# A nanobody against a DUF3037 domain-containing protein

The nanobody covers a surface of this DUF3037 domain-containing protein where β-strands from both ends of the chain lie beside a helix near the C-terminus. The surface mixes exposed backbone, hydrophobic side chains and positive charges. All structures and binding outcomes described here are computed, and none is measured.

Target sequence: MPARCSFDYAIVRVVPRVEREEFVNAGVILFCLAQDFLAARVELDRERVRALFPGVDLPLVEEHLAALSRVAAGGEGSGPIGGLSLRERFHWLVAPRSTVIQVGPVHSGVCEVPAQALEKLLDRMVRTAPDPRR

Starting nanobody: QVQLQESGGGLVQAGGSLRLSCAASGRTSSIHAMGWFRQAPGKEREFVAAVNWYDGSTYNADSVKGRFTISRDNAKNTVSLQMNSLKPEDTAVYYCAADTIGLPGDLLFDYWGQGTQVTVSS

The two are predicted to dock like this:
Amino acid sequence: MPARCSFDYAIVRVVPRVEREEFVNAGVILFCLAQDFLAARVELDRERVRALFPGVDLPLVEEHLAALSRVAAGGEGSGPIGGLSLRERFHWLVAPRSTVIQVGPVHSGVCEVPAQALEKLLDRMVRTAPDPRR
Amino acid sequence: QVQLQESGGGLVQAGGSLRLSCAASGRTSSIHAMGWFRQAPGKEREFVAAVNWYDGSTYNADSVKGRFTISRDNAKNTVSLQMNSLKPEDTAVYYCAADTIGLPGDLLFDYWGQGTQVTVSS
Repeated sequence: MPARCSFDYAIVRVVPRVEREEFVNAGVILFCLAQDFLAARVELDRERVRALFPGVDLPLVEEHLAALSRVAAGGEGSGPIGGLSLRERFHWLVAPRSTVIQVGPVHSGVCEVPAQALEKLLDRMVRTAPDPRR
Repeated sequence: QVQLQESGGGLVQAGGSLRLSCAASGRTSSIHAMGWFRQAPGKEREFVAAVNWYDGSTYNADSVKGRFTISRDNAKNTVSLQMNSLKPEDTAVYYCAADTIGLPGDLLFDYWGQGTQVTVSS
């Protein structure tokens, strides 16, 4: 069993109107150098985004979100950034932006299996759980 | 909100020992774990050790296993790192970190101290 390893992560945000600074969490980027792991998982809650701005171009937002996952994966079809090292791609993915797709601060954690940590972060930070009192 | 303050850094000869301490203040009831990371010049931040706040279990990076011991004092909201058999490669800024998220099975450090310098001379 490999020992626990540290990872860095950031939450992907959709900011439908950048000037208002209102956002919905829509994904997680997670990087673990020790296990050569980099992934960006995106999950958009269209209704929450639409509630912030009914005029939002959801297909365009979804296309831009999907591009993050392709850059993280790298290789063919991931564009010019996709040819860089995992660390370089992570730094590009988490760089500050003033666009509709933004990324929150980078945080660190410790895990055994980065893919499982990523799924747990999606559950905690991105997905909404049903209200248990309903 | 949690604030963290490290202390105990300094200069020490190789083979020596040093004890770091970190005091947490603010909403400390939200702490699930505390730990230490380090960053040497030109290198990425590296995990060192952590302790689960509820059951006291500890996690150590392989590079410090057997040499560093993390301990907690829940009553004082402090964590300490006893560093023995220090090597020049242990030279770094050491950061205290706290996990207030509580992800099952993993640690997520969302609060950080300002860091304390540890320098190990050869």

Numbering runs sequentially along each chain and follows no antibody scheme. In the starting model, the binder's CDR3 runs along the target strand carrying Ser108 and Val110, covers target Phe7, Tyr9 and Leu121, and meets Lys120 and Arg124 on the helix. The binder's framework and CDR2 supply flanking contacts.

Mutations always refer to the binder. Each variant is built on and compared with the parent sequence, meaning the best design up to that point.

## CDR3 between the strands and the helix

The first variant is G105Q/L108W. Binder Gly105 makes a backbone hydrogen bond to target Arg4, and binder Leu108 sits against target Phe7, Tyr9 and Leu121. The binder with G105Q/L108W is predicted to underperform the parent sequence by a wide margin, and no reliable bound structure emerges. Tryptophan may be too large for the leucine's site, or the loop may need glycine's flexibility, but the pair cannot separate these explanations.

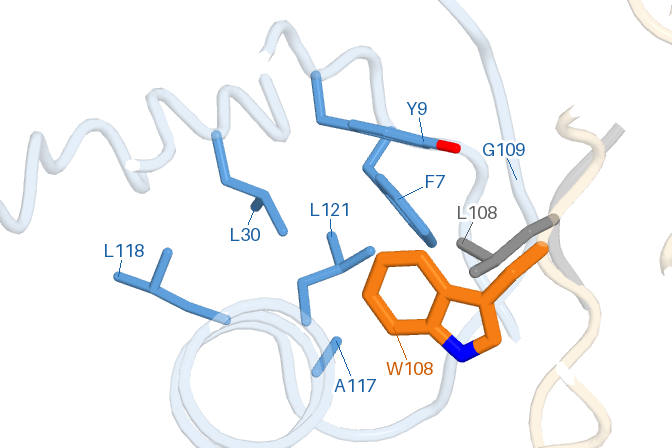
L108W near target Phe7, Tyr9 and Leu121, with the old side chain in gray, the new one in orange and target residues in blue. Throughout, dashed lines are the polar contacts of just the one model drawn; the description keeps to bonds found in a majority of the models.

F109L/D110N alters binder Phe109, whose backbone hydrogen-bonds to that of target Ser108, and binder Asp110, which has no steady target contact. The model suggests that F109L/D110N leaves affinity far lower than before. The binder's placement becomes uncertain. Either the reshaped side chain or the lost charge could disturb the base of CDR3, so neither mutation can be singled out.

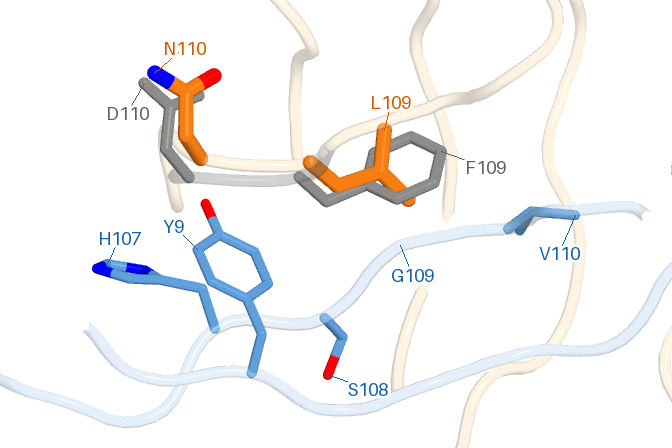
F109L/D110N beside target Ser108, Gly109 and Val110.

D106A/F109Y combines another change at binder Phe109 with one at binder Asp106, which touches target Cys111 and Ala117 and forms a salt bridge with Lys120. Scoring of D106A/F109Y places its predicted binding far below the parent's, again without a dependable structure. Alanine cannot form the salt bridge and tyrosine adds a hydroxyl beside the paired strand, but this variant alone does not show which matters.

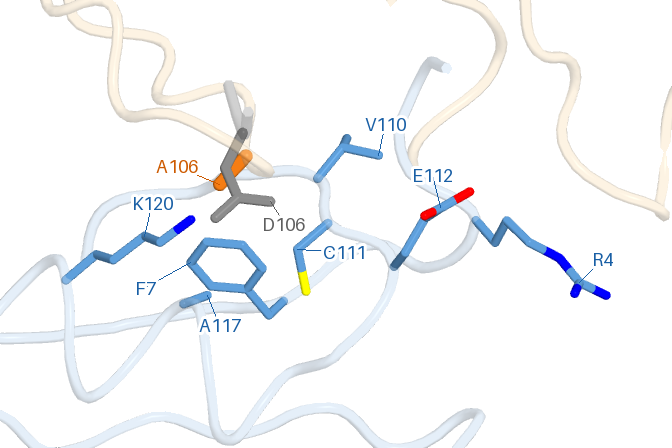
D106A among target Cys111, Ala117 and Lys120.

P104R replaces binder Pro104, whose backbone hydrogen-bonds to target Lys120. The binder with P104R is expected to roughly match the parent, which is retained. Arginine keeps the hydrogen bond, while binder Leu103 gains contact with target Leu121 and binder Phe109 with target Gly109. Position 104 seems to work through its backbone, which would explain why it tolerates a positive side chain near a basic helix.

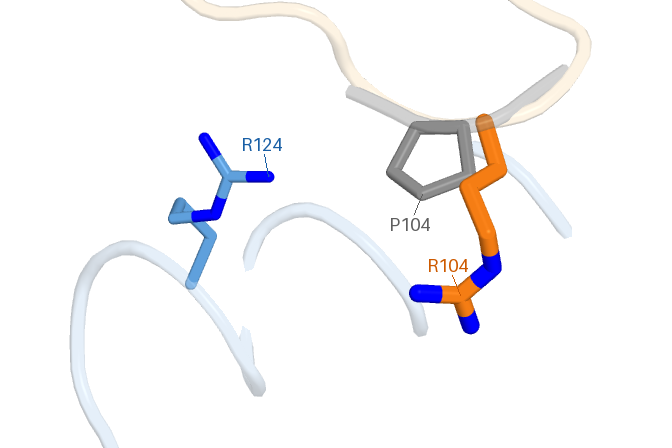
P104R near target Arg124.

F109H changes only binder Phe109, the backbone partner of target Ser108. The model suggests that F109H leaves affinity much lower than before, and it cannot place the binder with confidence. Histidine has the same backbone groups, so the side chain evidently matters too. Its polar ring may be a poor substitute for a hydrophobic group that steadies this end of the loop.

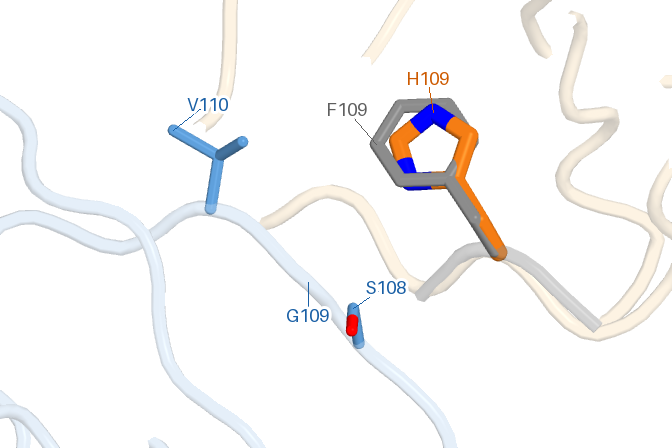
F109H alongside target Ser108, Gly109 and Val110.

F109G removes the side chain from the same strand-pairing residue. Scoring of F109G puts its predicted affinity far below the parent's, with no trustworthy complex to inspect. Glycine offers no hydrophobic bulk and makes the chain more flexible, which could loosen the pairing with target Ser108.

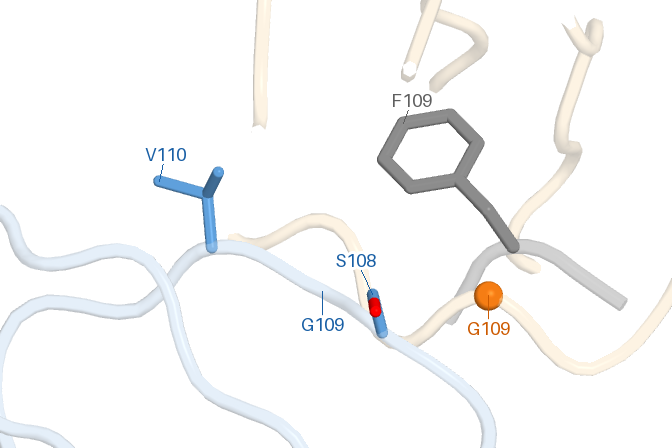
F109G opposite the target strand at Ser108, Gly109 and Val110.

## The middle and flanks of CDR3

G105F/L107K changes binder Gly105, with its backbone bond to target Arg4, and binder Leu107, which meets target Val110 through both a backbone hydrogen bond and its side chain. The binder with G105F/L107K is predicted to underperform the parent. It docks differently: Phe105 lies against the target's Leu68, Leu93, Arg97 and Ile101, and Lys107 has no steady partner. A charge beside target Val110 or a ring in place of glycine could each disfavor the original arrangement, and the new hydrophobic contacts apparently do not compensate.

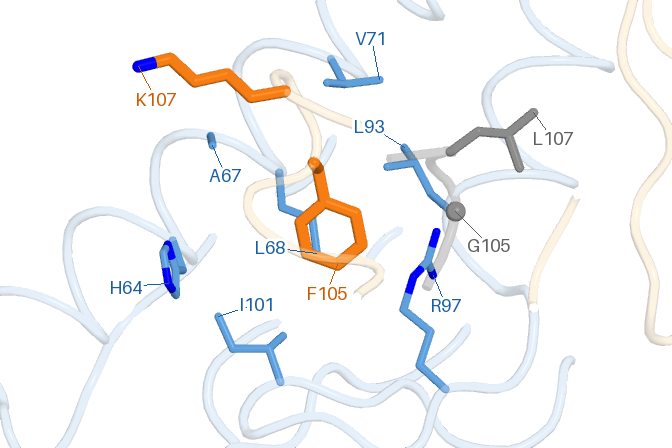
G105F/L107K with the old binder laid onto the new pose, near target Leu68, Leu93, Arg97 and Ile101.

L103I moves the branch point of binder Leu103, which rests against target Lys120. The model suggests that L103I leaves affinity about where it was, so the parent stands. Ile103 touches both Lys120 and Arg124 of the target, while binder Ile101 loses contact with target Met125. Either aliphatic side chain can probably lie along the hydrocarbon portions of these basic residues, and the gain and loss may cancel.

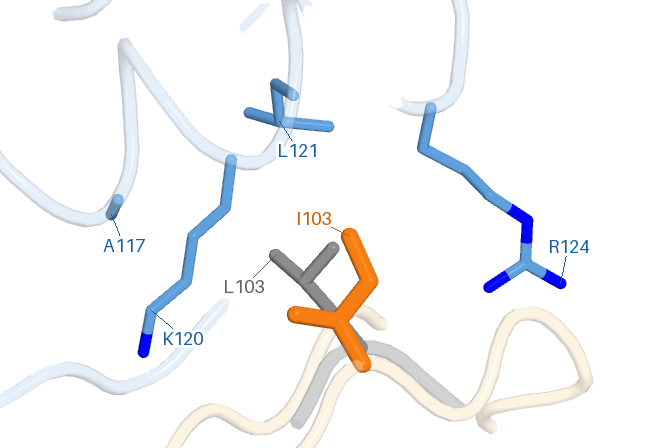
L103I beside target Lys120, Leu121 and Arg124.

F109Y on its own adds a hydroxyl to binder Phe109, next to its backbone bond with target Ser108. Scoring of F109Y places its predicted binding far below the parent's, and the bound arrangement is unresolved. The added polarity or length may not fit here. This mutation could account for the D106A/F109Y result by itself, leaving the effect of D106A unknown.

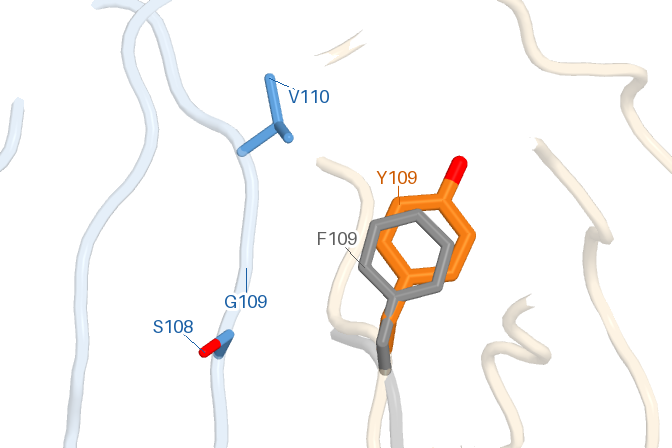
F109Y next to target Ser108, Gly109 and Val110.

## CDR2 and the CDR3 contact surface

Y54G/G102D changes binder Tyr54 in CDR2, which has no steady target contact, and binder Gly102, whose backbone hydrogen-bonds to target Arg124. The binder with Y54G/G102D is predicted to outbind the parent and becomes the new parent sequence. Gly54 also lacks a steady contact, Asp102 keeps the backbone bond, and binder Leu103 now reaches target Leu121 and Arg124. A negative charge may suit the basic helix, although no new salt bridge appears. Neither mutation can take the credit alone.

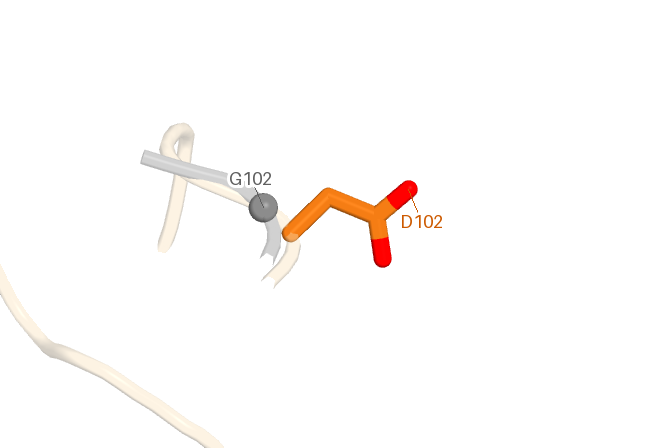
G102D, with no target residue close enough to be drawn.

L107V shortens binder Leu107, which touches target Val110 and pairs with its backbone. The model suggests that L107V leaves affinity higher than before, and it is carried forward with Y54G/G102D. Val107 keeps the backbone bond but gives up the side-chain contact. Binder Phe109 now touches target Val110 and binder Tyr59 hydrogen-bonds to target Arg4, while binder Trp112 loses contact with target Ser108. Valine favors an extended backbone, and its smaller size may let neighboring residues settle against the strand.

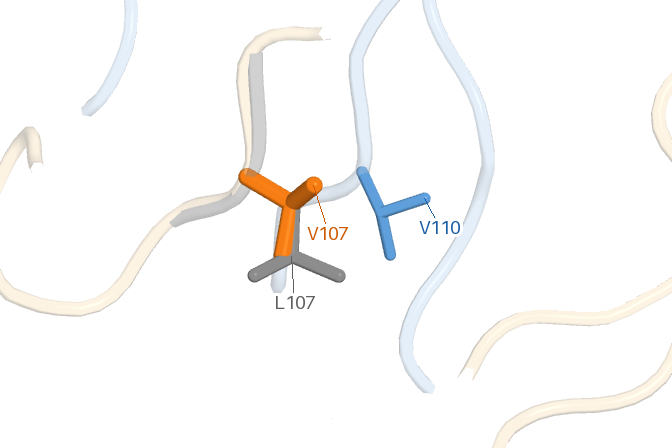
L107V beside target Val110.

F109V replaces binder Phe109, which in this parent touches target Gly109 and Val110 as well as pairing with Ser108. Scoring of F109V places its predicted affinity about level with the parent's, and phenylalanine stays. The new valine preserves the backbone bond and rests against target Ser108, while binder Glu44 moves near the like-charged target Asp8. A ring is therefore not essential in this background. Valine may suffice because it is both nonpolar and suited to strands, though the other substitutions here were made in an earlier parent.

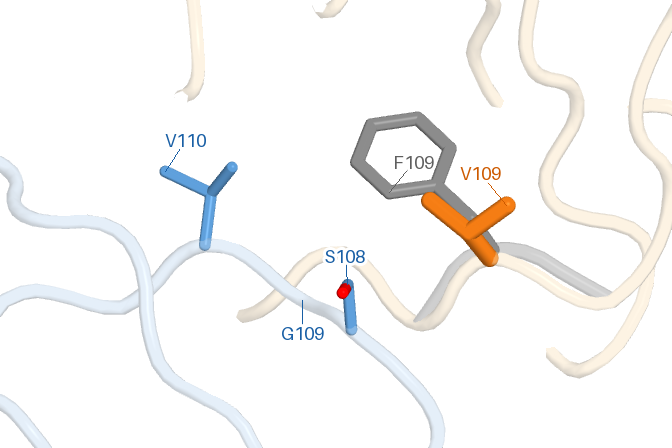
F109V against target Ser108, Gly109 and Val110.

I101F/L103Y puts two aromatic residues opposite the helix. Binder Ile101 touches target Met125 and makes a backbone hydrogen bond to Arg124, and binder Leu103 touches target Lys120, Leu121 and Arg124. The binder with I101F/L103Y is predicted to fall far short of the parent. Phe101 keeps the Met125 contact but loses the hydrogen bond, while Tyr103 still touches Lys120 and Arg124 and hydrogen-bonds to the Leu121 backbone.

Binder Glu44 gains contact with target Arg87 and His91, but binder Asp106 loses target Ala117 and binder Leu108 loses target Tyr9. One or both rings may be prying the middle of CDR3 away from the hydrophobic patch.

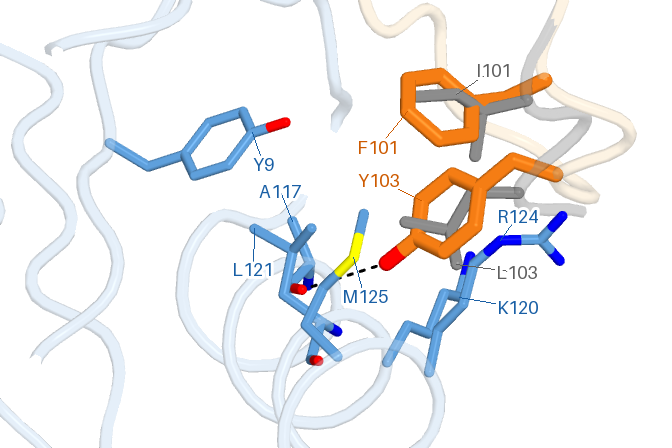
I101F/L103Y along target Lys120, Leu121, Arg124 and Met125.

D106L replaces binder Asp106, the salt-bridge partner of target Lys120, which also touches Cys111 and Ala117. The model suggests that D106L leaves affinity higher than before, and it joins the parent sequence. Leu106 contacts target Phe7, Cys111, Ala117 and Lys120. This largely nonpolar site probably suits leucine better than a charge that must shed water, even at the cost of the salt bridge.

Elsewhere, binder Tyr59 shifts its hydrogen bond to the backbone of target Arg4 and gains contact with Cys5. Binder Ile101 loses target Met125, and binder Asp102 loses its backbone bond to target Arg124.

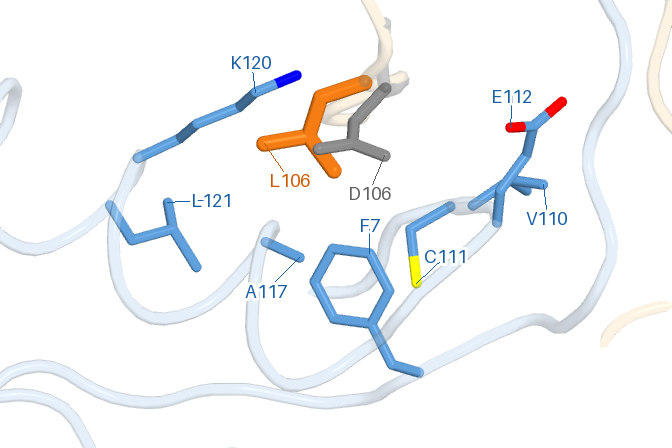
D106L among target Phe7, Cys111, Ala117 and Lys120.

Y59I/V107I changes binder Tyr59, which touches target Ala3, Arg4, Cys5 and Val110 and hydrogen-bonds to the Arg4 backbone, and binder Val107, which now touches target Val110 as well as pairing with it. Scoring of Y59I/V107I places its predicted binding about level with the parent's, and the pair is not adopted. Ile59 retains only the Arg4 and Val110 contacts, Ile107 keeps both interactions with Val110, and binder Leu106 loses target Phe7. The contacts do not explain why these losses cost so little, and opposing effects of the two mutations remain possible.

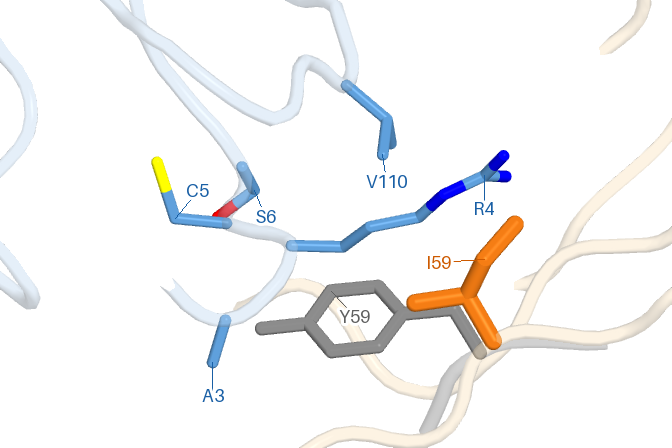
Y59I near target Ala3, Arg4, Cys5 and Val110.

## The whole interface

The best design overall carries Y54G/G102D/D106L/L107V. It is predicted to bind far better than the starting nanobody, and its interface is modelled with confidence.

Final nanobody: QVQLQESGGGLVQAGGSLRLSCAASGRTSSIHAMGWFRQAPGKEREFVAAVNWGDGSTYNADSVKGRFTISRDNAKNTVSLQMNSLKPEDTAVYYCAADTIDLPGLVLFDYWGQGTQVTVSS

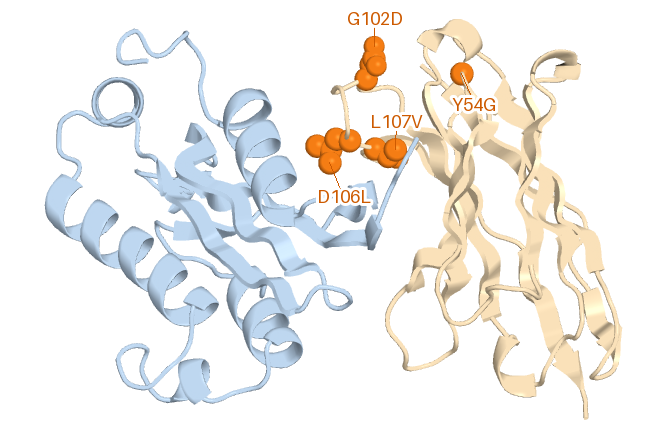
The final complex, with the target in pale blue, the binder in pale orange and side chains that differ from the start as orange spheres.

The predictions favor a CDR3 that pairs its backbone with the target strand, binder 107 with target Val110 and binder 109 with target Ser108. They favor a small branched hydrophobic residue at 107, and phenylalanine at 109, where valine is also tolerated in a later parent. Binder Leu106 and Leu108 cover the nonpolar patch formed by target Phe7, Tyr9, Cys111, Ala117 and Leu121, and leucine at 106 is preferred to the salt-bridging aspartate. Along the helix, leucine or isoleucine suits binder 103, while 104 contributes mainly its backbone.

At the edges, binder Phe37, Arg45 and Phe47 meet the strands, and binder Glu44 engages target Arg87 and His91. Binder Asp55, Ser57 and Tyr59 hydrogen-bond to the target's N-terminal backbone, though the tyrosine appears replaceable when accompanied by V107I.

The predictions argue most directly against histidine, tyrosine or glycine at binder 109. They also disfavor F109L/D110N, G105Q/L108W, G105F/L107K and I101F/L103Y as pairs, which advises caution with added bulk in CDR3 and with charge changes beside the paired strand.